# Substitutions in a nanobody directed at a FeoA-like protein

The target was the ferrous iron transporter FeoA-like domain-containing protein of a Candidatus Aminicenantes bacterium.

Target sequence: MVTIDLVDAPANTELEVLEINAGKTAKKRLISMGIHTGDKLIKYEGASWGPVLVKNITLNSTKIAIGRGLALRIWVGYAAKENS

Starting nanobody, numbered sequentially like the target: QVQLVESGGGLVQAGGSLRLSCTASGYFSSILVLAWYRQAPGKERELVAAITRKGHTLYADSVKGRFTISRDNTKNTVSLQMDSLKPEDTAVYYCNALILDEATGEKILFWGQGTQVTVSS

Predicted complex (target, then binder):
Amino acid sequence: MVTIDLVDAPANTELEVLEINAGKTAKKRLISMGIHTGDKLIKYEGASWGPVLVKNITLNSTKIAIGRGLALRIWVGYAAKENS
Amino acid sequence: QVQLVESGGGLVQAGGSLRLSCTASGYFSSILVLAWYRQAPGKERELVAAITRKGHTLYADSVKGRFTISRDNTKNTVSLQMDSLKPEDTAVYYCNALILDEATGEKILFWGQGTQVTVSS
Repeated sequence: MVTIDLVDAPANTELEVLEINAGKTAKKRLISMGIHTGDKLIKYEGASWGPVLVKNITLNSTKIAIGRGLALRIWVGYAAKENS
Repeated sequence: QVQLVESGGGLVQAGGSLRLSCTASGYFSSILVLAWYRQAPGKERELVAAITRKGHTLYADSVKGRFTISRDNTKNTVSLQMDSLKPEDTAVYYCNALILDEATGEKILFWGQGTQVTVSS
């Protein structure tokens, strides 16, 4: 399993939320938007400078737009291609 | 070809400190995440610490407050400062990198060979 921030995580791949490394207020905001530790997300293709767009697969949510500054604080895991 | 080379492991007494270093070399566009994993005999490999290219960090609960990860993007080097070492920290420590190949767009995971850390009581 690879661990990375949500901004650099691959699109169209199932991601697990591992940790939200943010202050109390930011964590509460993410929870209210439907982002919880342990949830499965899928990230949509998007511009490299715009908001990060995800769907919470666990909750079967609609599209959620997360600002890039906040998305950098969300650690996710996924099964990556290894070159060994 | 991408290679990760670890250094800095060794034998240390409990309560002591070690600093691990890992340098990435070879052809690559950018390193998205650098991390340290460890594996003790008979146990599964576990994440110890990770750092993104923006400097955001993640630590295993068992090492929070004792270990500090840092990276030097100009040298493609990641370090793990390990303080207040305990016998349970004894393991082989592996450097790990998620690398973006901009020519193909692929994100590929690379592992180092490992460096032994032994903490005696």

All structures and effects on binding described here were computed, not measured in a laboratory.

## Candidate 1: L32H, T52I, H56P

The starting nanobody was the first template, the design against which candidates were compared. Its Leu32 lay against target Ile4 and Asp8, Thr52 against target Asp5 and Trp75, and His56 against target Leu72 and Arg73, hydrogen-bonding to the latter. With L32H, T52I and H56P, it was predicted to be a far weaker hit. No reliable complex emerged, and no single substitution could be blamed.

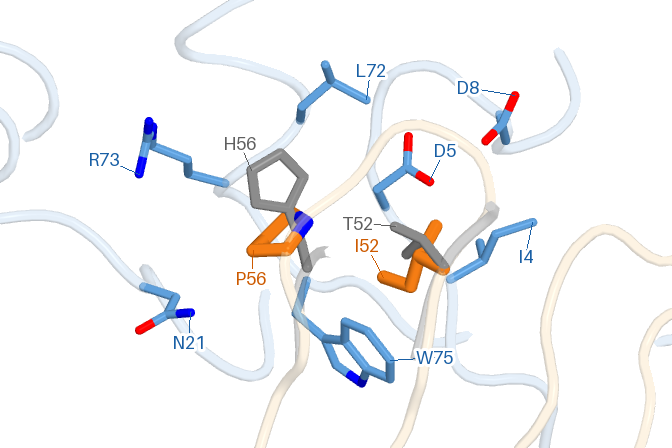
T52I and H56P near target Asp5, Arg73 and Trp75, with old side chains gray, new ones orange and target residues blue. These views use one predicted model apiece and draw its polar contacts as dashes; a bond that most other predictions lack is treated as absent in the text.

## Candidate 2: I108T

Binder Ile108, in CDR3, touched target Asn83. Predicted binding of the I108T variant was judged about equivalent to the template's. Threonine kept the contact, suggesting that it needed no strongly hydrophobic side chain. The template was retained.

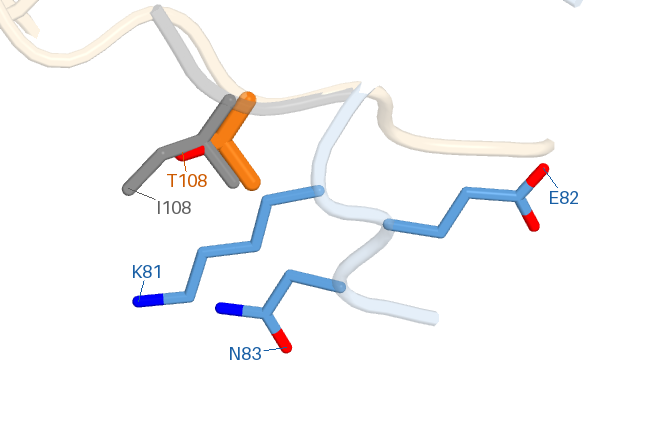
I108T beside target Lys81, Glu82 and Asn83.

## Candidate 3: L32K, L109Y, F110I

Binder Leu32 met target Ile4 and Asp8, and Phe110 met target Asn83. Binder Leu109 touched target Val2 and Glu82 and paired its backbone with target Lys81 and Asn83. Were L32K, L109Y and F110I adopted, the target was expected to be held far more weakly. The complex was too uncertain to show why.

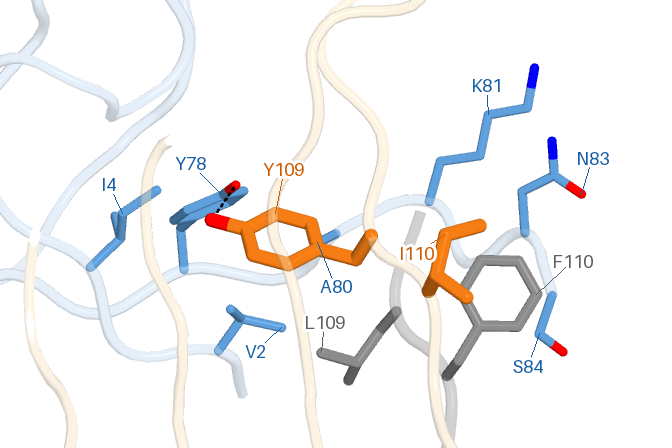
L109Y and F110I near target Val2, Lys81 and Asn83.

## Candidate 4: L98R

Binder Leu98, in CDR3, rested on target Val2 and Ile4. As a result of L98R, much predicted affinity was lost. No dependable binding mode remained, plausibly because these aliphatic neighbors could not compensate for burying a charge.

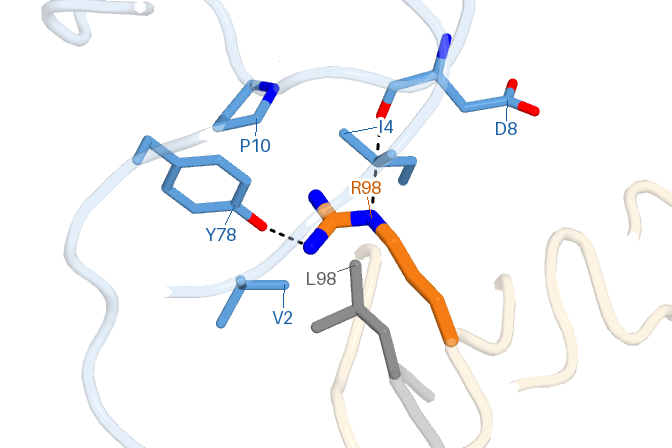
L98R near target Val2, Ile4 and Tyr78.

## Candidate 5: I51L, R53N, K107R

Binder Ile51 grazed target Trp75, while binder Arg53 formed a salt bridge with target Asp8 and Lys107 hydrogen-bonded to that residue's backbone. With I51L, R53N and K107R, the modelled grip was about as tight as before.

Asn53 scarcely reached Asp8, but binder Lys54 took over the salt bridge, perhaps offsetting the loss. Arg107 kept the hydrogen bond and added target Pro10, and Leu51 made no lasting contact. None was carried forward.

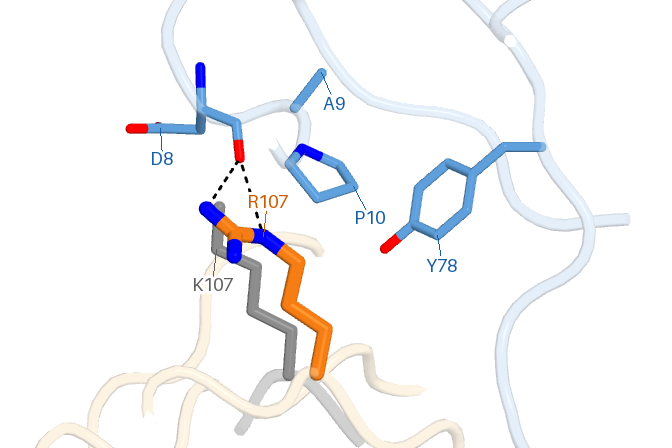
K107R beside target Asp8 and Pro10.

## Candidate 6: L32I, L58V, L109I

Binder Leu32 touched target Ile4 and Asp8, Leu58 target Glu19 and Trp75, and Leu109 the target's Val2 and C-terminal tail. By the model's reckoning, the L32I, L58V, L109I variant was a far weaker binder than the template. It could not be placed reliably. Each new side chain branched closer to the backbone, which may have spoiled the fit despite preserving hydrophobicity.

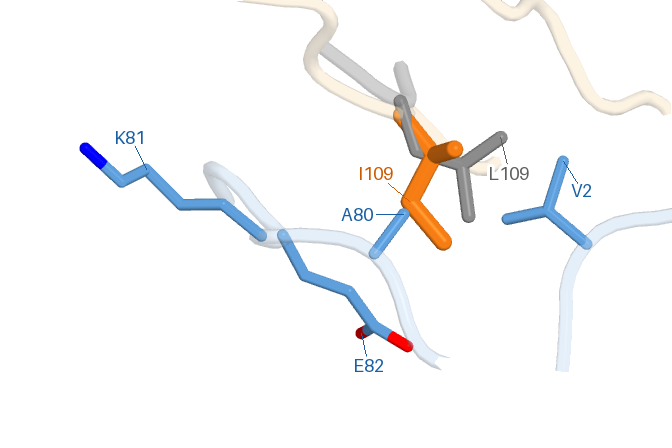
L109I near target Val2, Lys81 and Glu82.

## Candidate 7: L58K

Binder Leu58, in CDR2, lay across the target's strand residues Glu19 and Trp75. The binder with L58K was a far stronger predicted hit and became the template.

Lys58 kept Trp75, reached target Thr3 and formed a salt bridge with Glu19, replacing one from binder Lys64. Lysine probably suited this mixed surface because its methylenes could cover the indole ring while its amine met the carboxylate.

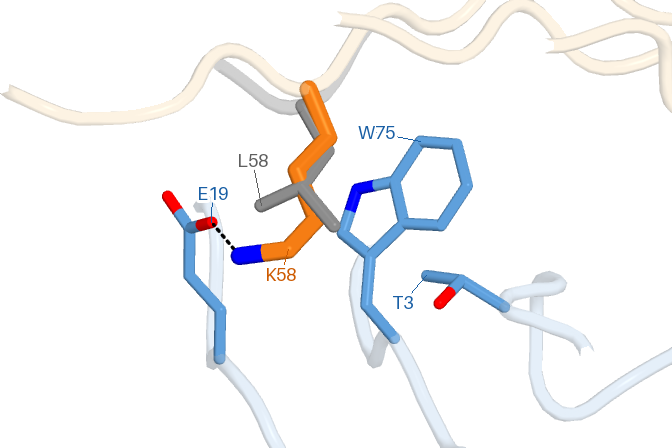
L58K among target Thr3, Glu19 and Trp75.

## Candidate 8: L32I, T52M, R53I

Binder Leu32 contacted target Ile4 and Asp8, Thr52 contacted target Asp5 and Trp75, and Arg53 paired with Asp8. The L32I, T52M, R53I variant's computed binding was judged far worse than the template's. No trustworthy complex resulted. Placing hydrophobic groups beside the aspartates was one possible cause.

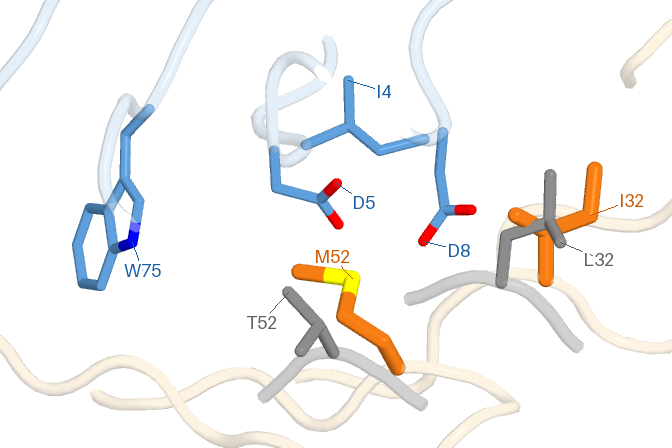
T52M and L32I near target Ile4, Asp5, Asp8 and Trp75.

## Candidate 9: L32S

Binder Leu32, in CDR1, covered target Ile4 and Asp8. Were L32S adopted, the model indicated, the target would be held far more weakly. Serine retained only Asp8, and binder Arg53 lost its salt bridge. New polar contacts from the framework apparently did not compensate, suggesting that leucine's bulk helped seat the surrounding interface.

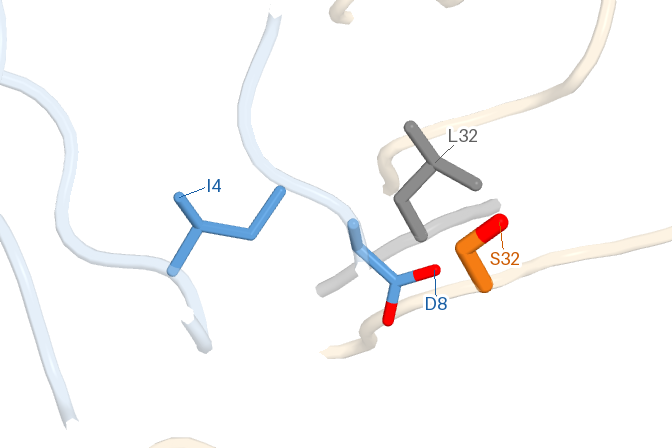
L32S beside target Ile4 and Asp8.

## Candidate 10: L32F, A50H, L98I

Binder Leu32 touched target Ile4 and Asp8, Ala50 target Trp75, and Leu98 target Val2. As a result of L32F, A50H and L98I, predicted affinity fell steeply. The larger rings may have crowded the interface, but no reliable structure was available to confirm this.

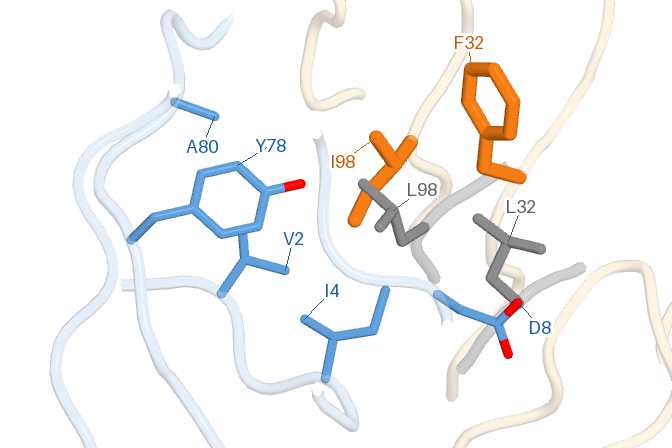
L98I and L32F near target Val2, Ile4 and Asp8.

## Candidate 11: L109S

Binder Leu109 now touched target Val2, Ala80 and Glu82, with backbone hydrogen bonds to target Lys81 and Asn83. The L109S variant's predicted grip was scarcely tighter or looser than before, and the template stayed.

Serine kept the backbone bonds and Glu82, while binder Leu98 gained target Ile4 and Tyr78. The leucine side chain at 109 thus appeared dispensable.

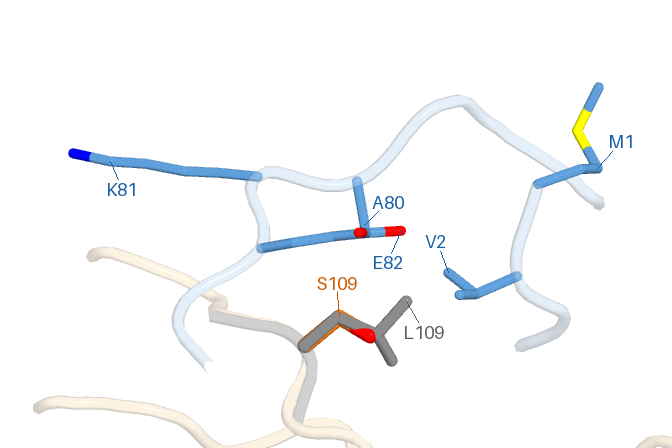
L109S near target Val2, Ala80 and Glu82.

## Candidate 12: L109W

Binder Leu109 still lay between the target's Val2 and tail. By the model's reckoning, the L109W variant bound far more weakly than the template. Tryptophan touched target Val2 and Ile4 and hydrogen-bonded to target Tyr78, but the backbone pairing with the tail vanished. Accommodating the ring probably cost more than its contacts returned.

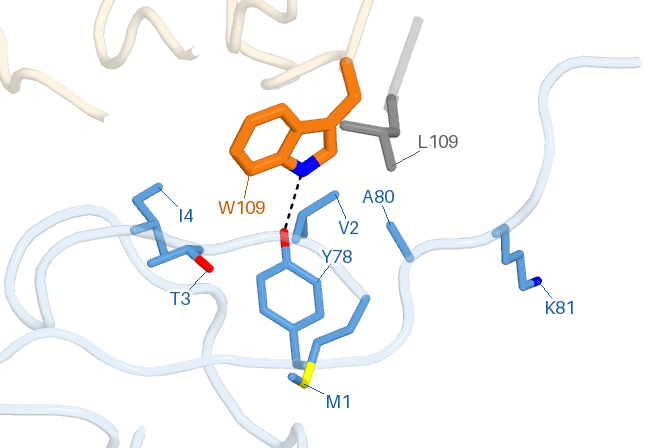
L109W near target Val2, Ile4 and Tyr78.

## Candidate 13: V33G, H56L, F110V

Binder Val33 rested on target Ile4, His56 on target Arg73, and Phe110 on target Asn83. With V33G, H56L and F110V, the binder was a weaker predicted hit than the template.

Leu56 added target Trp75 and Val110 kept Asn83, but Gly33 hardly reached Ile4, which binder Leu32 also lost. Binder Lys107 came near the like-charged target Lys43. Both poorer packing and repulsion may have contributed.

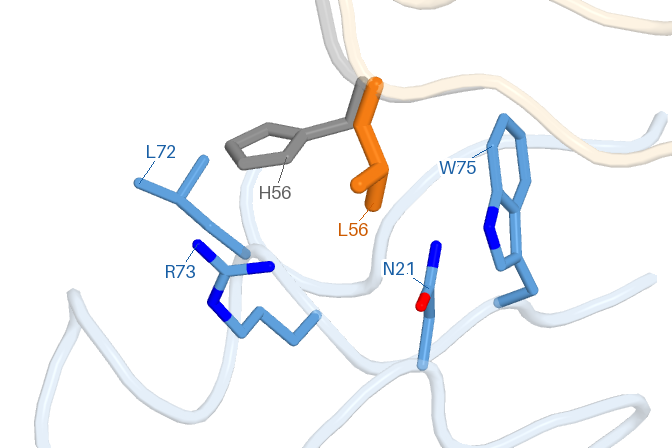
H56L near target Arg73 and Trp75.

## Candidate 14: K54Y, H56I, L109S

Binder Lys54 and His56 touched the target's helical Leu72 and Arg73, respectively, and Leu109 adjoined the target's Val2 and tail. The K54Y, H56I, L109S variant's predicted binding was judged better, and it became the template.

Tyr54 spread over target Asp5, Asp8 and Leu72, hydrogen-bonding to Asp8. Ile56 met target Leu72 and Trp75, and Ser109 preserved the backbone pairing. Since L109S alone had been neutral, the gain probably came from the CDR2 pair.

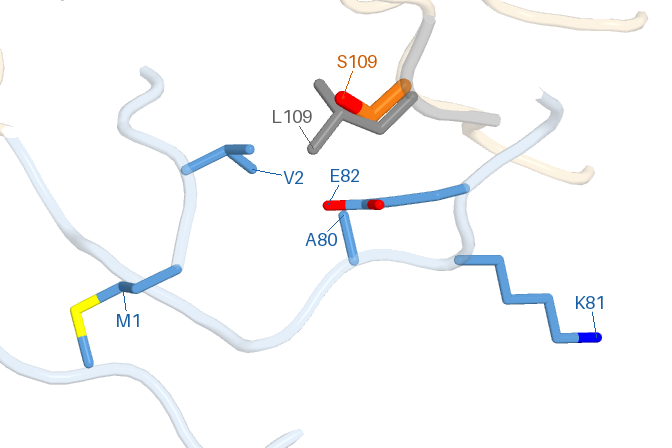
L109S beside target Ala80, Lys81 and Glu82.

## Candidate 15: R53K, Y54Q, K58H

Binder Arg53 and Lys58 formed salt bridges with target Asp8 and Glu19, respectively, while Tyr54 covered target Asp5, Asp8 and Leu72. Were R53K, Y54Q and K58H adopted, a far weaker hold on the target was expected.

Lys53 kept its bridge, but Gln54 made only glancing contacts and His58 offered Glu19 a hydrogen bond in place of an ion pair. Either loss could have mattered.

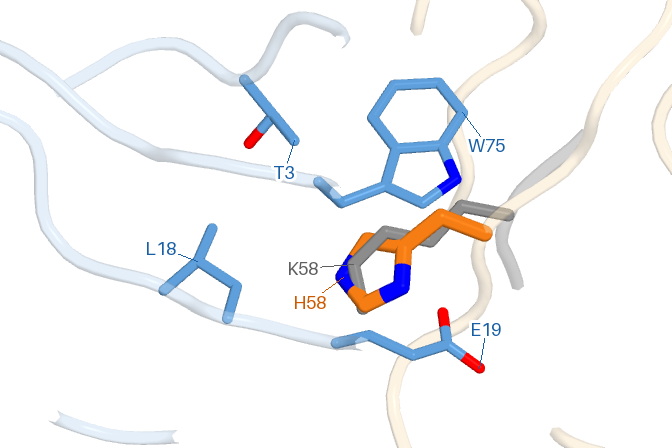
K58H near target Glu19 and Trp75.

## Candidate 16: L98Y, S109I, F110L

Binder Leu98 touched target Val2, Ile4 and Tyr78, Ser109 paired with the target's tail, and Phe110 met target Asn83. As a result of L98Y, S109I and F110L, predicted affinity declined.

Tyr98 hydrogen-bonded to Tyr78, but Ile109 lost the backbone pairing, Leu110 lost steady contact, and binder Glu106 lost its salt bridge to target Lys81. Release of the tail seemed the likely cause.

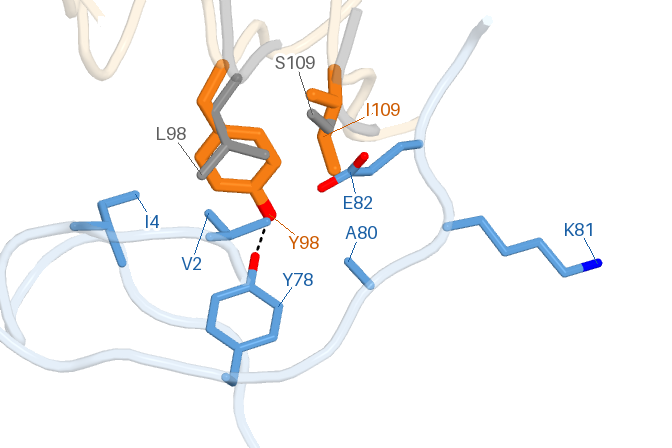
L98Y and S109I near target Val2, Tyr78 and Lys81.

## Candidate 17: Y54D, T57P, S109G

Binder Tyr54 covered target Asp5, Asp8 and Leu72, while Thr57 and Ser109 made backbone hydrogen bonds to the target's Asn21 and tail, respectively. With Y54D, T57P and S109G, the modelled grip was far looser than before.

Gly109 kept its pairing. Asp54 only brushed Leu72, perhaps repelled by the target's aspartates, and Pro57 lost the Asn21 bond, pointing to CDR2 as the likelier source.

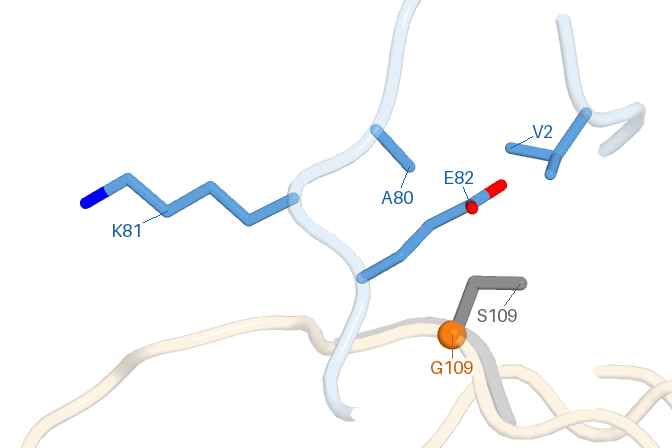
S109G near target Lys81 and Glu82.

## Candidate 18: L34M, T52N, K107P

Binder Leu34 had no persistent target contact, Thr52 touched target Asp5 and Trp75, and Lys107 met target Pro10 and hydrogen-bonded to the backbone of target Asp8. By the model's reckoning, the L34M, T52N, K107P variant was a stronger binder, and it became the template.

Asn52 kept threonine's contacts and added hydrogen bonds to Asp5 and the backbone of target Leu72. Pro107 gave up the Asp8 bond but lay against target Ile4 and Pro10, while Met34 made no steady contact. The new bonds and packing plausibly helped, although no substitution was isolated.

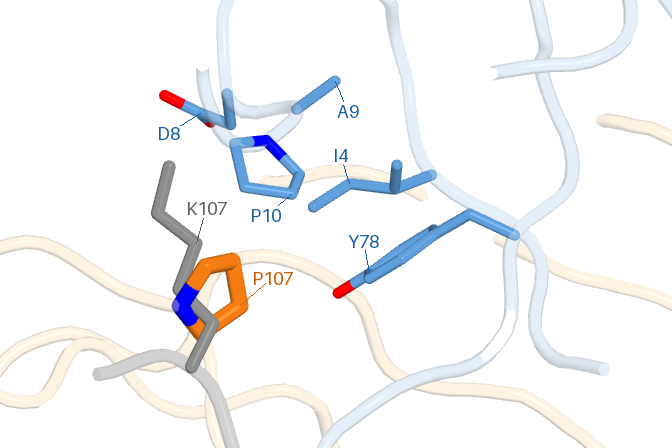
K107P near target Ile4, Asp8 and Pro10.

## The resulting design

Candidate 18 was the best overall and was predicted to bind far better than the starting nanobody. It carried L34M, T52N, K54Y, H56I, L58K, K107P and L109S.

Final sequence: QVQLVESGGGLVQAGGSLRLSCTASGYFSSILVMAWYRQAPGKERELVAAINRYGITKYADSVKGRFTISRDNTKNTVSLQMDSLKPEDTAVYYCNALILDEATGEPISFWGQGTQVTVSS

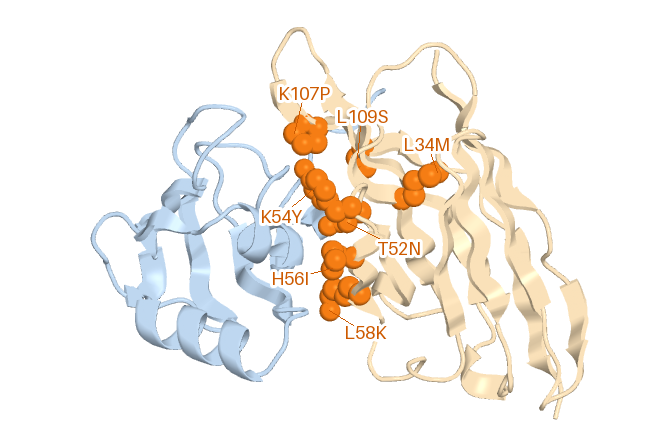
The final complex, with the target pale blue, the binder pale orange and side chains differing from the start as orange spheres.

## What the predictions favored

Against target Val2 and Ile4, the predictions favored the binder's aliphatic Leu32, Val33 and Leu98. Serine at 32 and arginine at 98 were each very costly alone, and every candidate that altered Leu32 fared far worse.

Around target Trp75 and the nearby acids, they favored side chains combining packing with polar bonds. Binder Lys58, facing target Glu19, was the clearest case. Binder Asn52, Tyr54 and the hydrophobic Ile56 were supported only in combinations, as was Pro107 beside target Pro10. The binder also retained a small Ala50 against Trp75 and a positive Arg53 opposite target Asp8.

Along the target's tail, they favored keeping the backbone pairing of binder position 109, for which serine served as well as leucine. The changes to avoid were tryptophan at 109, charge or lost bulk over the aliphatic patch and, less certainly, an acid at binder position 54 or proline at 57.